The target was a HEAT repeat domain-containing protein from Myxococcota, and the sequence used may represent a single domain of it. Its site lay across several neighboring helices and the loop at the N-terminus, a surface mixing hydrophobic and aromatic side chains with charged ones.

Target sequence: MAEHLRYEPIDPLSWDEVEERVATGGPDLHKVPIAVSLYADDPARALELLLTLATHEDGTVRGNALLGFGHLARRFRALPRERVDPLLQAGLSDPHPHVRRQAHYGLADVDHFAPH

The starting design was a minibinder of 64 residues in three helices, the third of which supplied most of the contacts.

Starting binder: MSVSEYLEAIIEDFREFVKENGLDLEVAEEVLEELREESENEEEYLSKLLDYFYNLAIVVFESQ

The two are predicted to dock like this:
Amino acid sequence: MAEHLRYEPIDPLSWDEVEERVATGGPDLHKVPIAVSLYADDPARALELLLTLATHEDGTVRGNALLGFGHLARRFRALPRERVDPLLQAGLSDPHPHVRRQAHYGLADVDHFAPH
Amino acid sequence: MSVSEYLEAIIEDFREFVKENGLDLEVAEEVLEELREESENEEEYLSKLLDYFYNLAIVVFESQ
């Protein structure tokens, strides 16, 4: 397990690459919300994508979108909380355990970096 | 919550995550020290740790 602790970071994606992965799906779709929230320079576009993915059928995708709100809050110090908070709150009671964990950390970051 | 208080909470959560998932705590402490040494202040340290820890959680879940 020491090799997990020295993992390879998630790489940035261009907006064209993001759109292609969202359109096609596949096994790496769960990485898209993370790459976008960490690296994209357009916060409004990133936010709209995360809002869309936060209700995705795949719990790893929607959970990572919830964590992504935290990443955006840390980077930009502002989010429209009225749009984001209902998704984070729903995530805290999501049947998928990954979603609950990501909602917990996403909400903590949003509260710290982009408080009401 | 201050940066220091949030940082302490995140460090504690990271250590518990490491233990819960059977990861090597000694290596995890080395990572914490490296991130601290690479950082000029607690805010930078917090940011680096959040990036590292949250990506680690994804890697661990993918291996399950």
């Amino acid at each position: 397990m020491a090799e997990h602790l020295r993992y390879e970071p998630i790489d940035p994606l261009s907006w064209d690459e993001v759109e292609e992965r969202v359109a096609t799906g596949g096994p790496d779709l769960h990485k898209v919300p993370i790459a976008v929230s960490l690296y994209a320079d357009d916060p409004a576009r990133a936010l709209e994508l995360l809002l869309t993915l936060a209700t995705h059928e795949d719990g790893t995708v929607r959970g990572n979108a919830l964590l992504g709100f935290g990443h955006l809050a840390r980077r930009f110090r502002a989010l429209p909380r009225e749009r984001v908070d209902p998704l984070l709150q729903a995530g805290l009671s999501d049947p998928h355990p990954h979603v609950r964990r990501q909602a917990h950390y996403g909400l903590a970051d949003v509260d710290h970096f982009a408080p009401h | 919550m201050s940066v220091s208080e949030y940082l302490e909470a995140i460090i504690e959560d990271f250590r518990e995550f490491v233990k819960e998932n059977g990861l090597d705590l000694e290596v995890a402490e080395e990572v914490l020290e490296e991130l601290r040494e690479e950082s000029e202040n607690e805010e930078e340290y917090l940011s680096k740790l959040l990036d590292y820890f949250y990506n680690l959680a994804i890697v661990v879940f993918e291996s399950q």

All structures and effects described here were computed with a structural model, so they are plausible predictions that no experiment has verified. Each variant was made from the baseline, meaning the best design so far, and compared with it. Mutations always refer to the binder.

The first variant was Y54→I, in helix 3, where the tyrosine lay against the target's L67, H71 and Y105. This mutation was predicted to diminish binding. The model could not place the variant on the target with confidence, so no new contacts could be read from it. Isoleucine is hydrophobic but shorter and branched near the backbone, and it probably could not replace a broad ring spanning these neighbors.

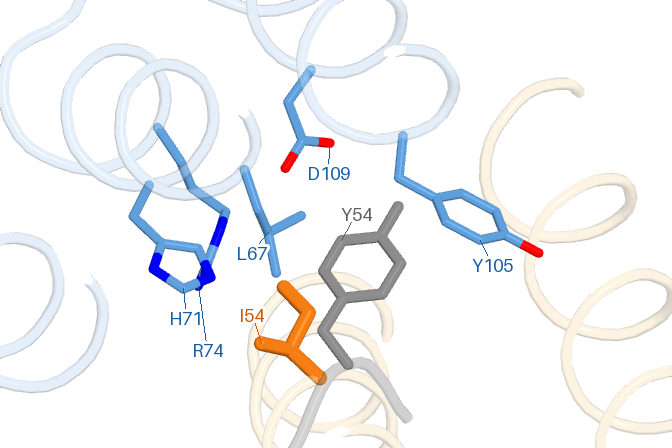
Y54→I near target L67, H71, R74, Y105 and D109, with the old side chain in gray, the new one in orange and target residues in blue. The close-ups each come from a single predicted structure, whose polar contacts are dashed; the text counts only contacts that most of the models share.

One turn earlier in the helix, D51→W replaced an aspartate that formed a salt bridge with the target's R74. The prediction was for diminished binding, again without a reliable bound structure. Tryptophan can stack against arginine, but it offers no opposite charge and needs far more room. Either the lost ion pair or the added bulk could have been responsible.

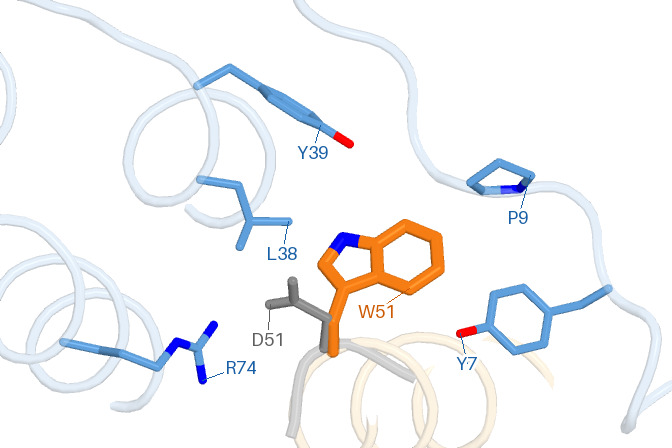
D51→W, with the variant laid onto the earlier design's pose, beside target Y7, P9, L38, Y39 and R74.

Y52→M altered a helix 3 residue facing the target's N-terminal loop. The tyrosine rested on L5 and Y7 of that loop, hydrogen-bonded to the backbone of L5, and made a hydrogen bond to Y7 through its own backbone. Methionine was predicted to diminish binding, and the arrangement of the complex became uncertain. A flexible chain with neither ring nor hydroxyl was presumably less able to hold the loop.

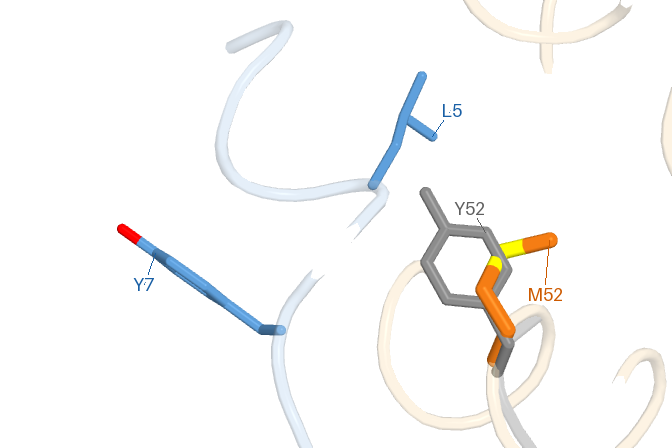
Y52→M shown with target L5 and Y7.

In L50→R, the residue exchanged was a helix 3 leucine nestled against the target's R74 and F113. Predicted binding diminished. No trustworthy placement emerged, but the chemistry suggested a cause: arginine would bring a positive charge next to the target's R74 while removing a compact hydrophobic partner for F113. The starting design remained the baseline.

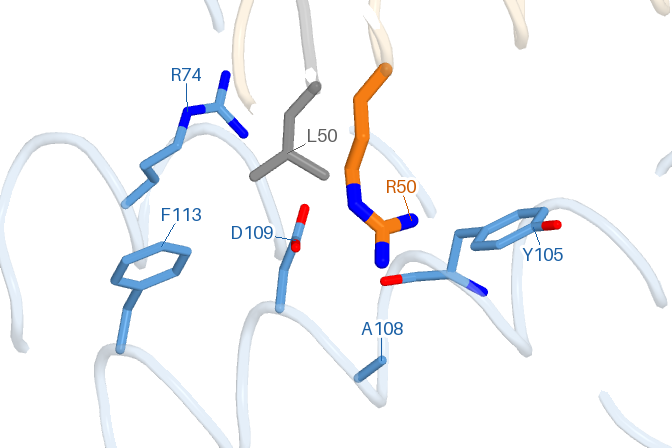
L50→R among target R74, Y105, A108, D109 and F113.

N55→A shortened a helix 3 asparagine that touched the target's Y7. It was predicted to leave binding essentially unchanged. Alanine still touched Y7, suggesting that the amide added little. Elsewhere, the binder's A28 lost contact with target L5, and its E30 and E34 lost their salt bridges to target R6, so these helix 2 interactions also appeared dispensable. With no gain, the mutation was not kept.

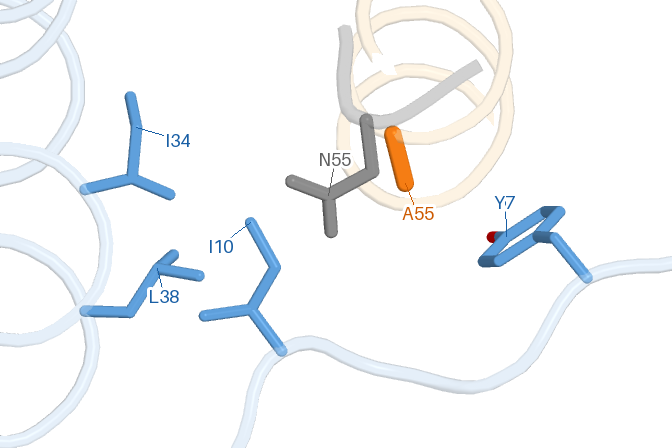
N55→A with the target's Y7, I10, I34 and L38.

Near the end of helix 3, F61→N exchanged a phenylalanine lying against the target's H98 for a small, neutral polar residue. The model predicted no appreciable change in binding, and the baseline stayed as it was. The asparagine only grazed target T60 and H98. Since the ring could be removed at so little cost, it had probably contributed little.

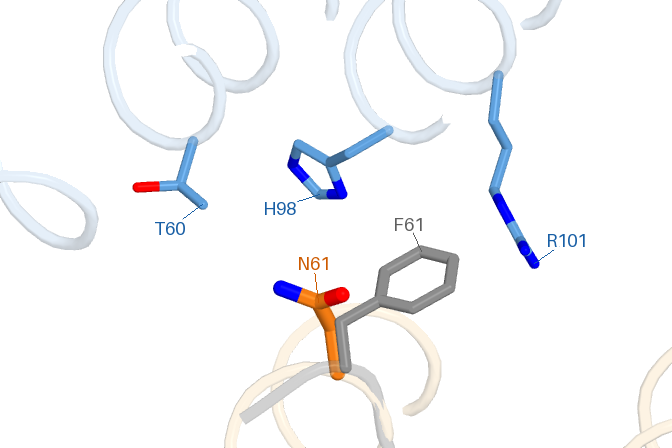
F61→N beside target T60, H98 and R101.

F61→D replaced the same phenylalanine, and its contact with target H98, with an acidic residue. This was predicted to boost binding. The aspartate hydrogen-bonded to H98 and formed a salt bridge with the target's R101, while the binder's A28 slipped away from target L5. Asparagine and aspartate are nearly the same size, so the comparison pointed to negative charge as the useful property. F61→D entered the baseline.

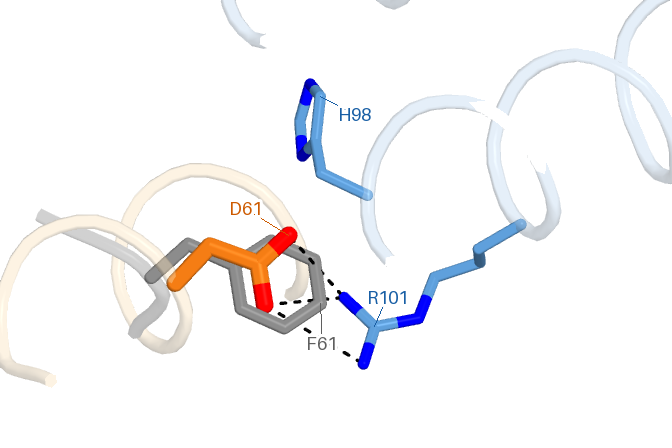
F61→D shown with target H98 and R101.

In helix 1, Y6→F removed only a hydroxyl group. The tyrosine had leaned on the target's A108 and H112 and hydrogen-bonded to both the side chain and the backbone of target D109. Binding was predicted to diminish. Phenylalanine preserved the contacts with A108 and H112 but made no hydrogen bonds to D109. So small a chemical change made the hydroxyl's bonds the likely source of the difference, and the tyrosine was retained.

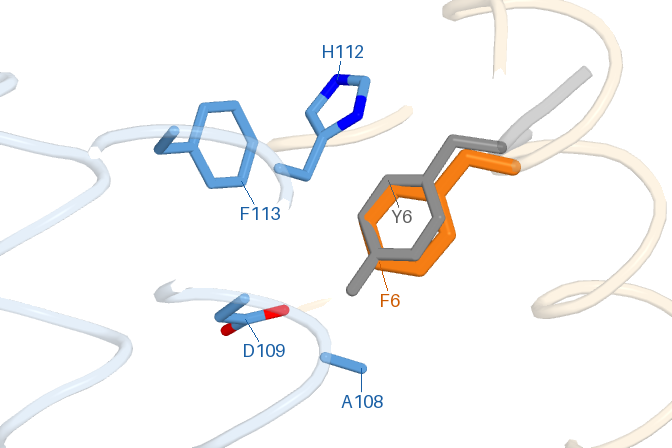
Y6→F next to target A108, D109, H112 and F113.

A57→M lengthened a helix 3 side chain that had only just reached the target's R101. The mutation was predicted to boost binding greatly. Methionine settled against both R101 and Y105 of the target, although the binder's I58 lost its contact with target I34. The long, flexible side chain probably filled space that alanine had left empty, covering the tyrosine ring and the hydrocarbon portion of the arginine. The baseline now carried A57→M/F61→D.

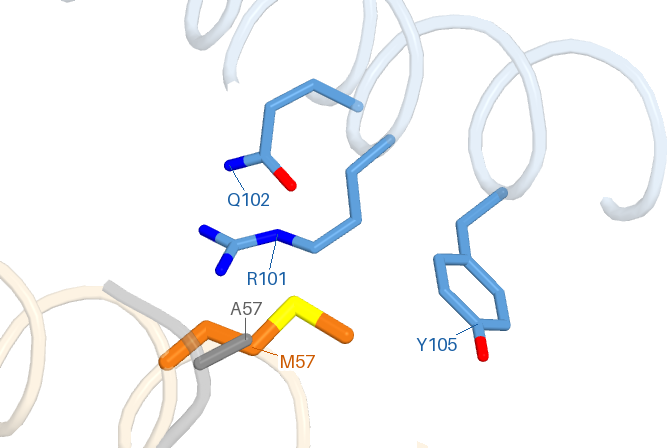
A57→M with target R101, Q102 and Y105.

M57→E then put a charged residue of similar length in place of the methionine lying on target R101 and Y105. A large drop in binding was predicted. Yet the glutamate formed a salt bridge with R101 and still touched Y105. Elsewhere in the binder, F14 met target L5 and I58 regained target I34, but Y54 lost the hydrogen bond and close contact it had by then with target D109. A likely reading was that this position needed nonpolar bulk, and that an ion pair could not repay the cost of stripping water from a carboxylate. Methionine stayed.

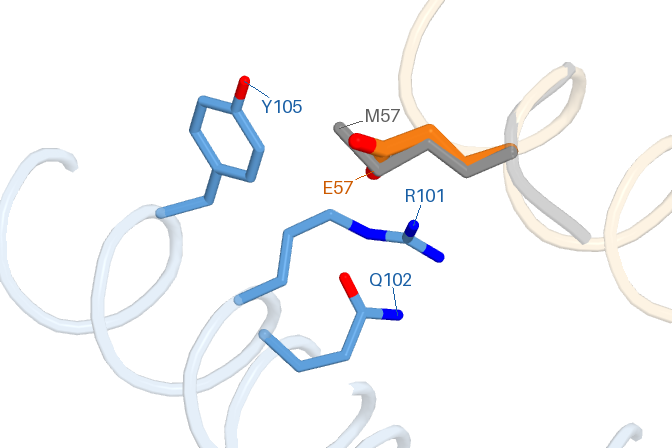
M57→E with target R101, Q102 and Y105.

I10→V trimmed one carbon from a helix 1 isoleucine that in this baseline touched the target's Y105. The shorter residue was predicted to diminish binding. Valine kept no consistent contact with the target, and the return of the contact between binder I58 and target I34 did not compensate. The extra reach of isoleucine seemed necessary to help enclose Y105.

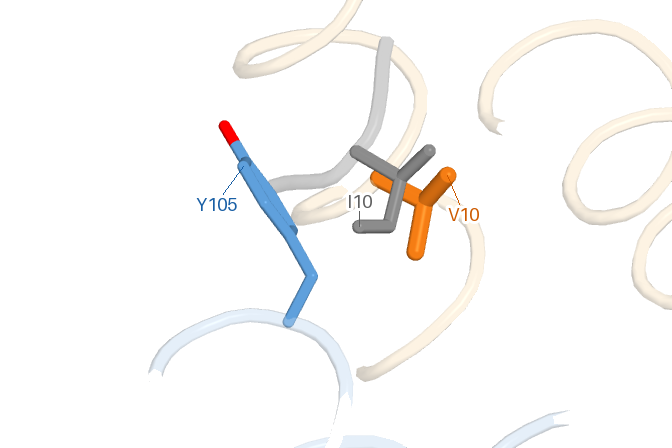
Binder mutation I10→V beside target Y105.

Close to the binder's C-terminus, E62→P replaced a glutamate that hydrogen-bonded to the target's H30 and formed a salt bridge with its K31. Here the model predicted diminished binding. Proline had no lasting partner on the target. The binder's I58 again reached target I34, but its Y52 lost the backbone hydrogen bond to target Y7. Proline probably gave up the glutamate's interactions without supplying others, and its lack of a backbone amide hydrogen may also have disturbed the end of the helix.

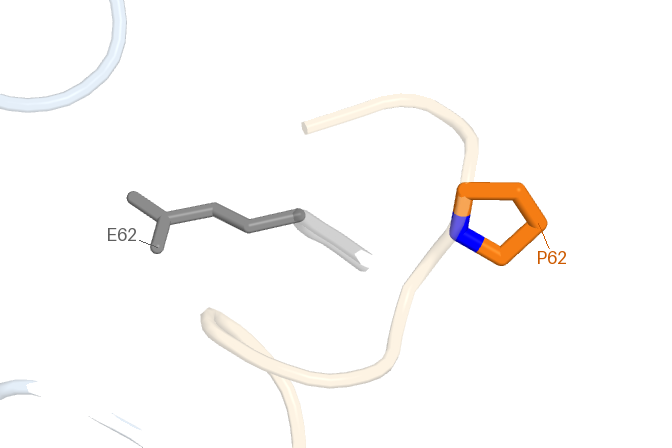
E62→P, with the old binder laid onto the new pose and no target residue close enough to be drawn.

E62→M traded that glutamate, with its links to target H30 and K31, for an uncharged chain. The exchange was predicted to boost binding. Methionine fitted against the target's H30, T60 and H98. In addition, the binder's F17 met target R101, the backbone of its S47 hydrogen-bonded to target R74, and its I58 touched target I34, while the backbone bond from Y52 to target Y7 disappeared. A snug nonpolar fit apparently outweighed the glutamate's polar interactions, although the more distant adjustments may have shared in the gain. The baseline became A57→M/F61→D/E62→M.

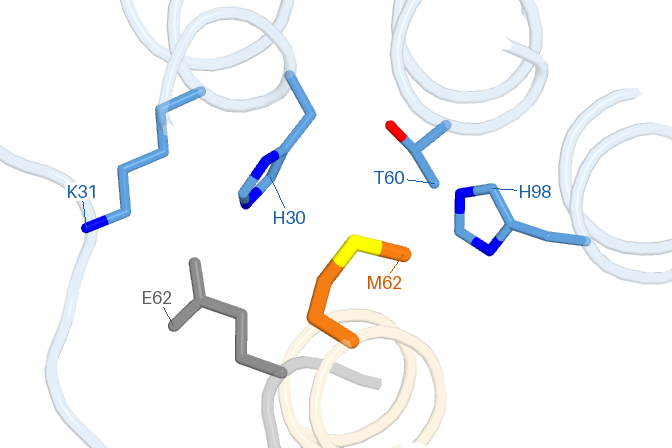
E62→M among target H30, K31, T60 and H98.

E43→D shortened an acidic residue early in helix 3. The glutamate had paired with the target's R77 in the starting design, but had no regular partner in the current baseline. Predicted binding stayed about level. Aspartate likewise made no persistent contact, as expected for a conservative change at the margin of the interface, and it was not adopted.

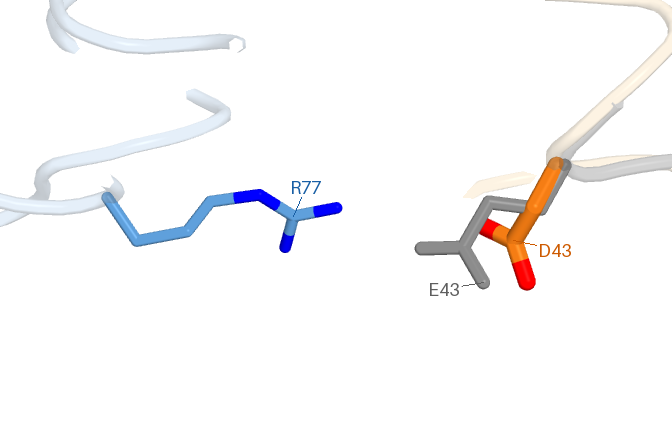
E43→D shown with target R77.

M62→W placed a large aromatic residue where methionine lay against target H30, T60 and H98. This variant was predicted to diminish binding sharply. Of those partners, tryptophan kept only H30. The binder also lost the contacts of F17 with target R101, S47 with target R74, and I58 with target I34. The rigid double ring probably could not fit where the slender methionine had, and shifted the binder as a result. Hydrophobicity alone was evidently insufficient, and methionine was retained.

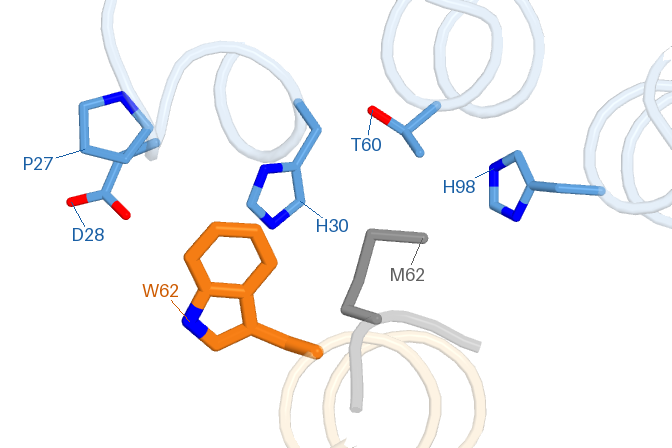
M62→W near target P27, D28, H30, T60 and H98.

In helix 2, V27→Y enlarged a valine that touched the target's L5. The model predicted little effect on binding either way. The tyrosine lay against target H4 instead, so one peripheral contact seemed simply to have been exchanged for another. The baseline kept its valine.

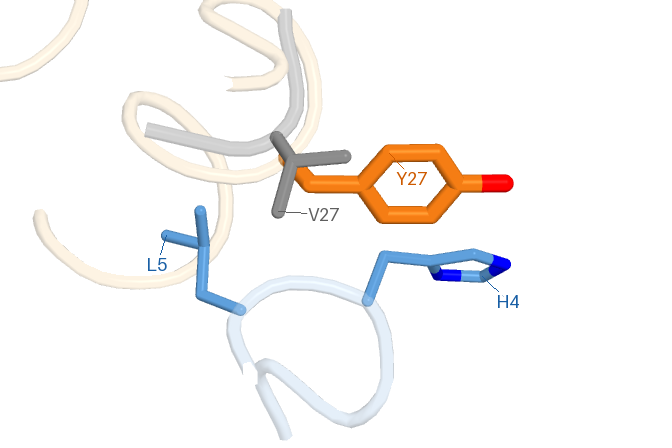
V27→Y beside target H4 and L5.

Next to it, A28→G removed a methyl group that only brushed the target's L5. Binding was predicted to remain much the same. Glycine made no sustained contact, consistent with the earlier variants in which A28 had left L5 without apparent harm. This mutation was not kept either.

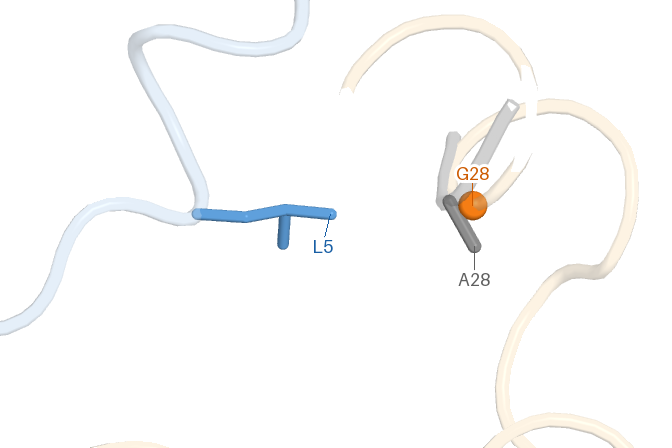
A28→G shown with target L5.

The best design overall carried A57→M/F61→D/E62→M, all toward the end of helix 3. Its interface was modelled with confidence, and its predicted binding was far stronger than that of the starting design.

Final binder: MSVSEYLEAIIEDFREFVKENGLDLEVAEEVLEELREESENEEEYLSKLLDYFYNLMIVVDMSQ

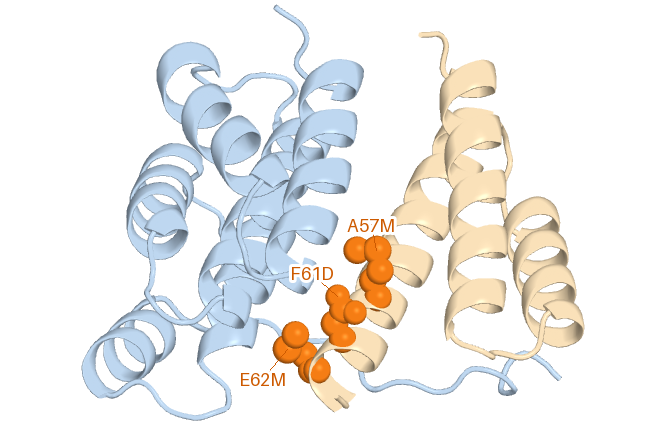
The whole final complex, with the target in pale blue, the binder in pale orange and the side chains that differ from the start as orange spheres.

Taken together, the predictions favored a binder that surrounded the target's Y105 with nonpolar and aromatic side chains. Methionine at binder position 57 gave the largest gain, covering target R101 and Y105, with the binder's I10, F53 and Y54 also touching that tyrosine. Beside this patch, the predictions favored aspartate at binder position 61 for target H98 and R101, and a slender, flexible methionine at position 62 for target H30, T60 and H98. The rest of the interface called for keeping the binder's L50 against target R74 and F113, D51 paired with R74, Y52 on the N-terminal loop, and Y6 with its hydroxyl directed at target D109. Binder positions 27, 28, 43 and 55 tolerated the substitutions tried.

The changes to avoid, by the same predictions, were replacing the rings at binder positions 52 and 54, removing the hydroxyl at 6, shortening 10, and introducing arginine at 50, tryptophan at 51, or proline or tryptophan at 62. Negative charge had to be placed with care: the same target arginine, R101, was a favorable partner for an aspartate at position 61, whereas at position 57 it was much better served by methionine than by glutamate.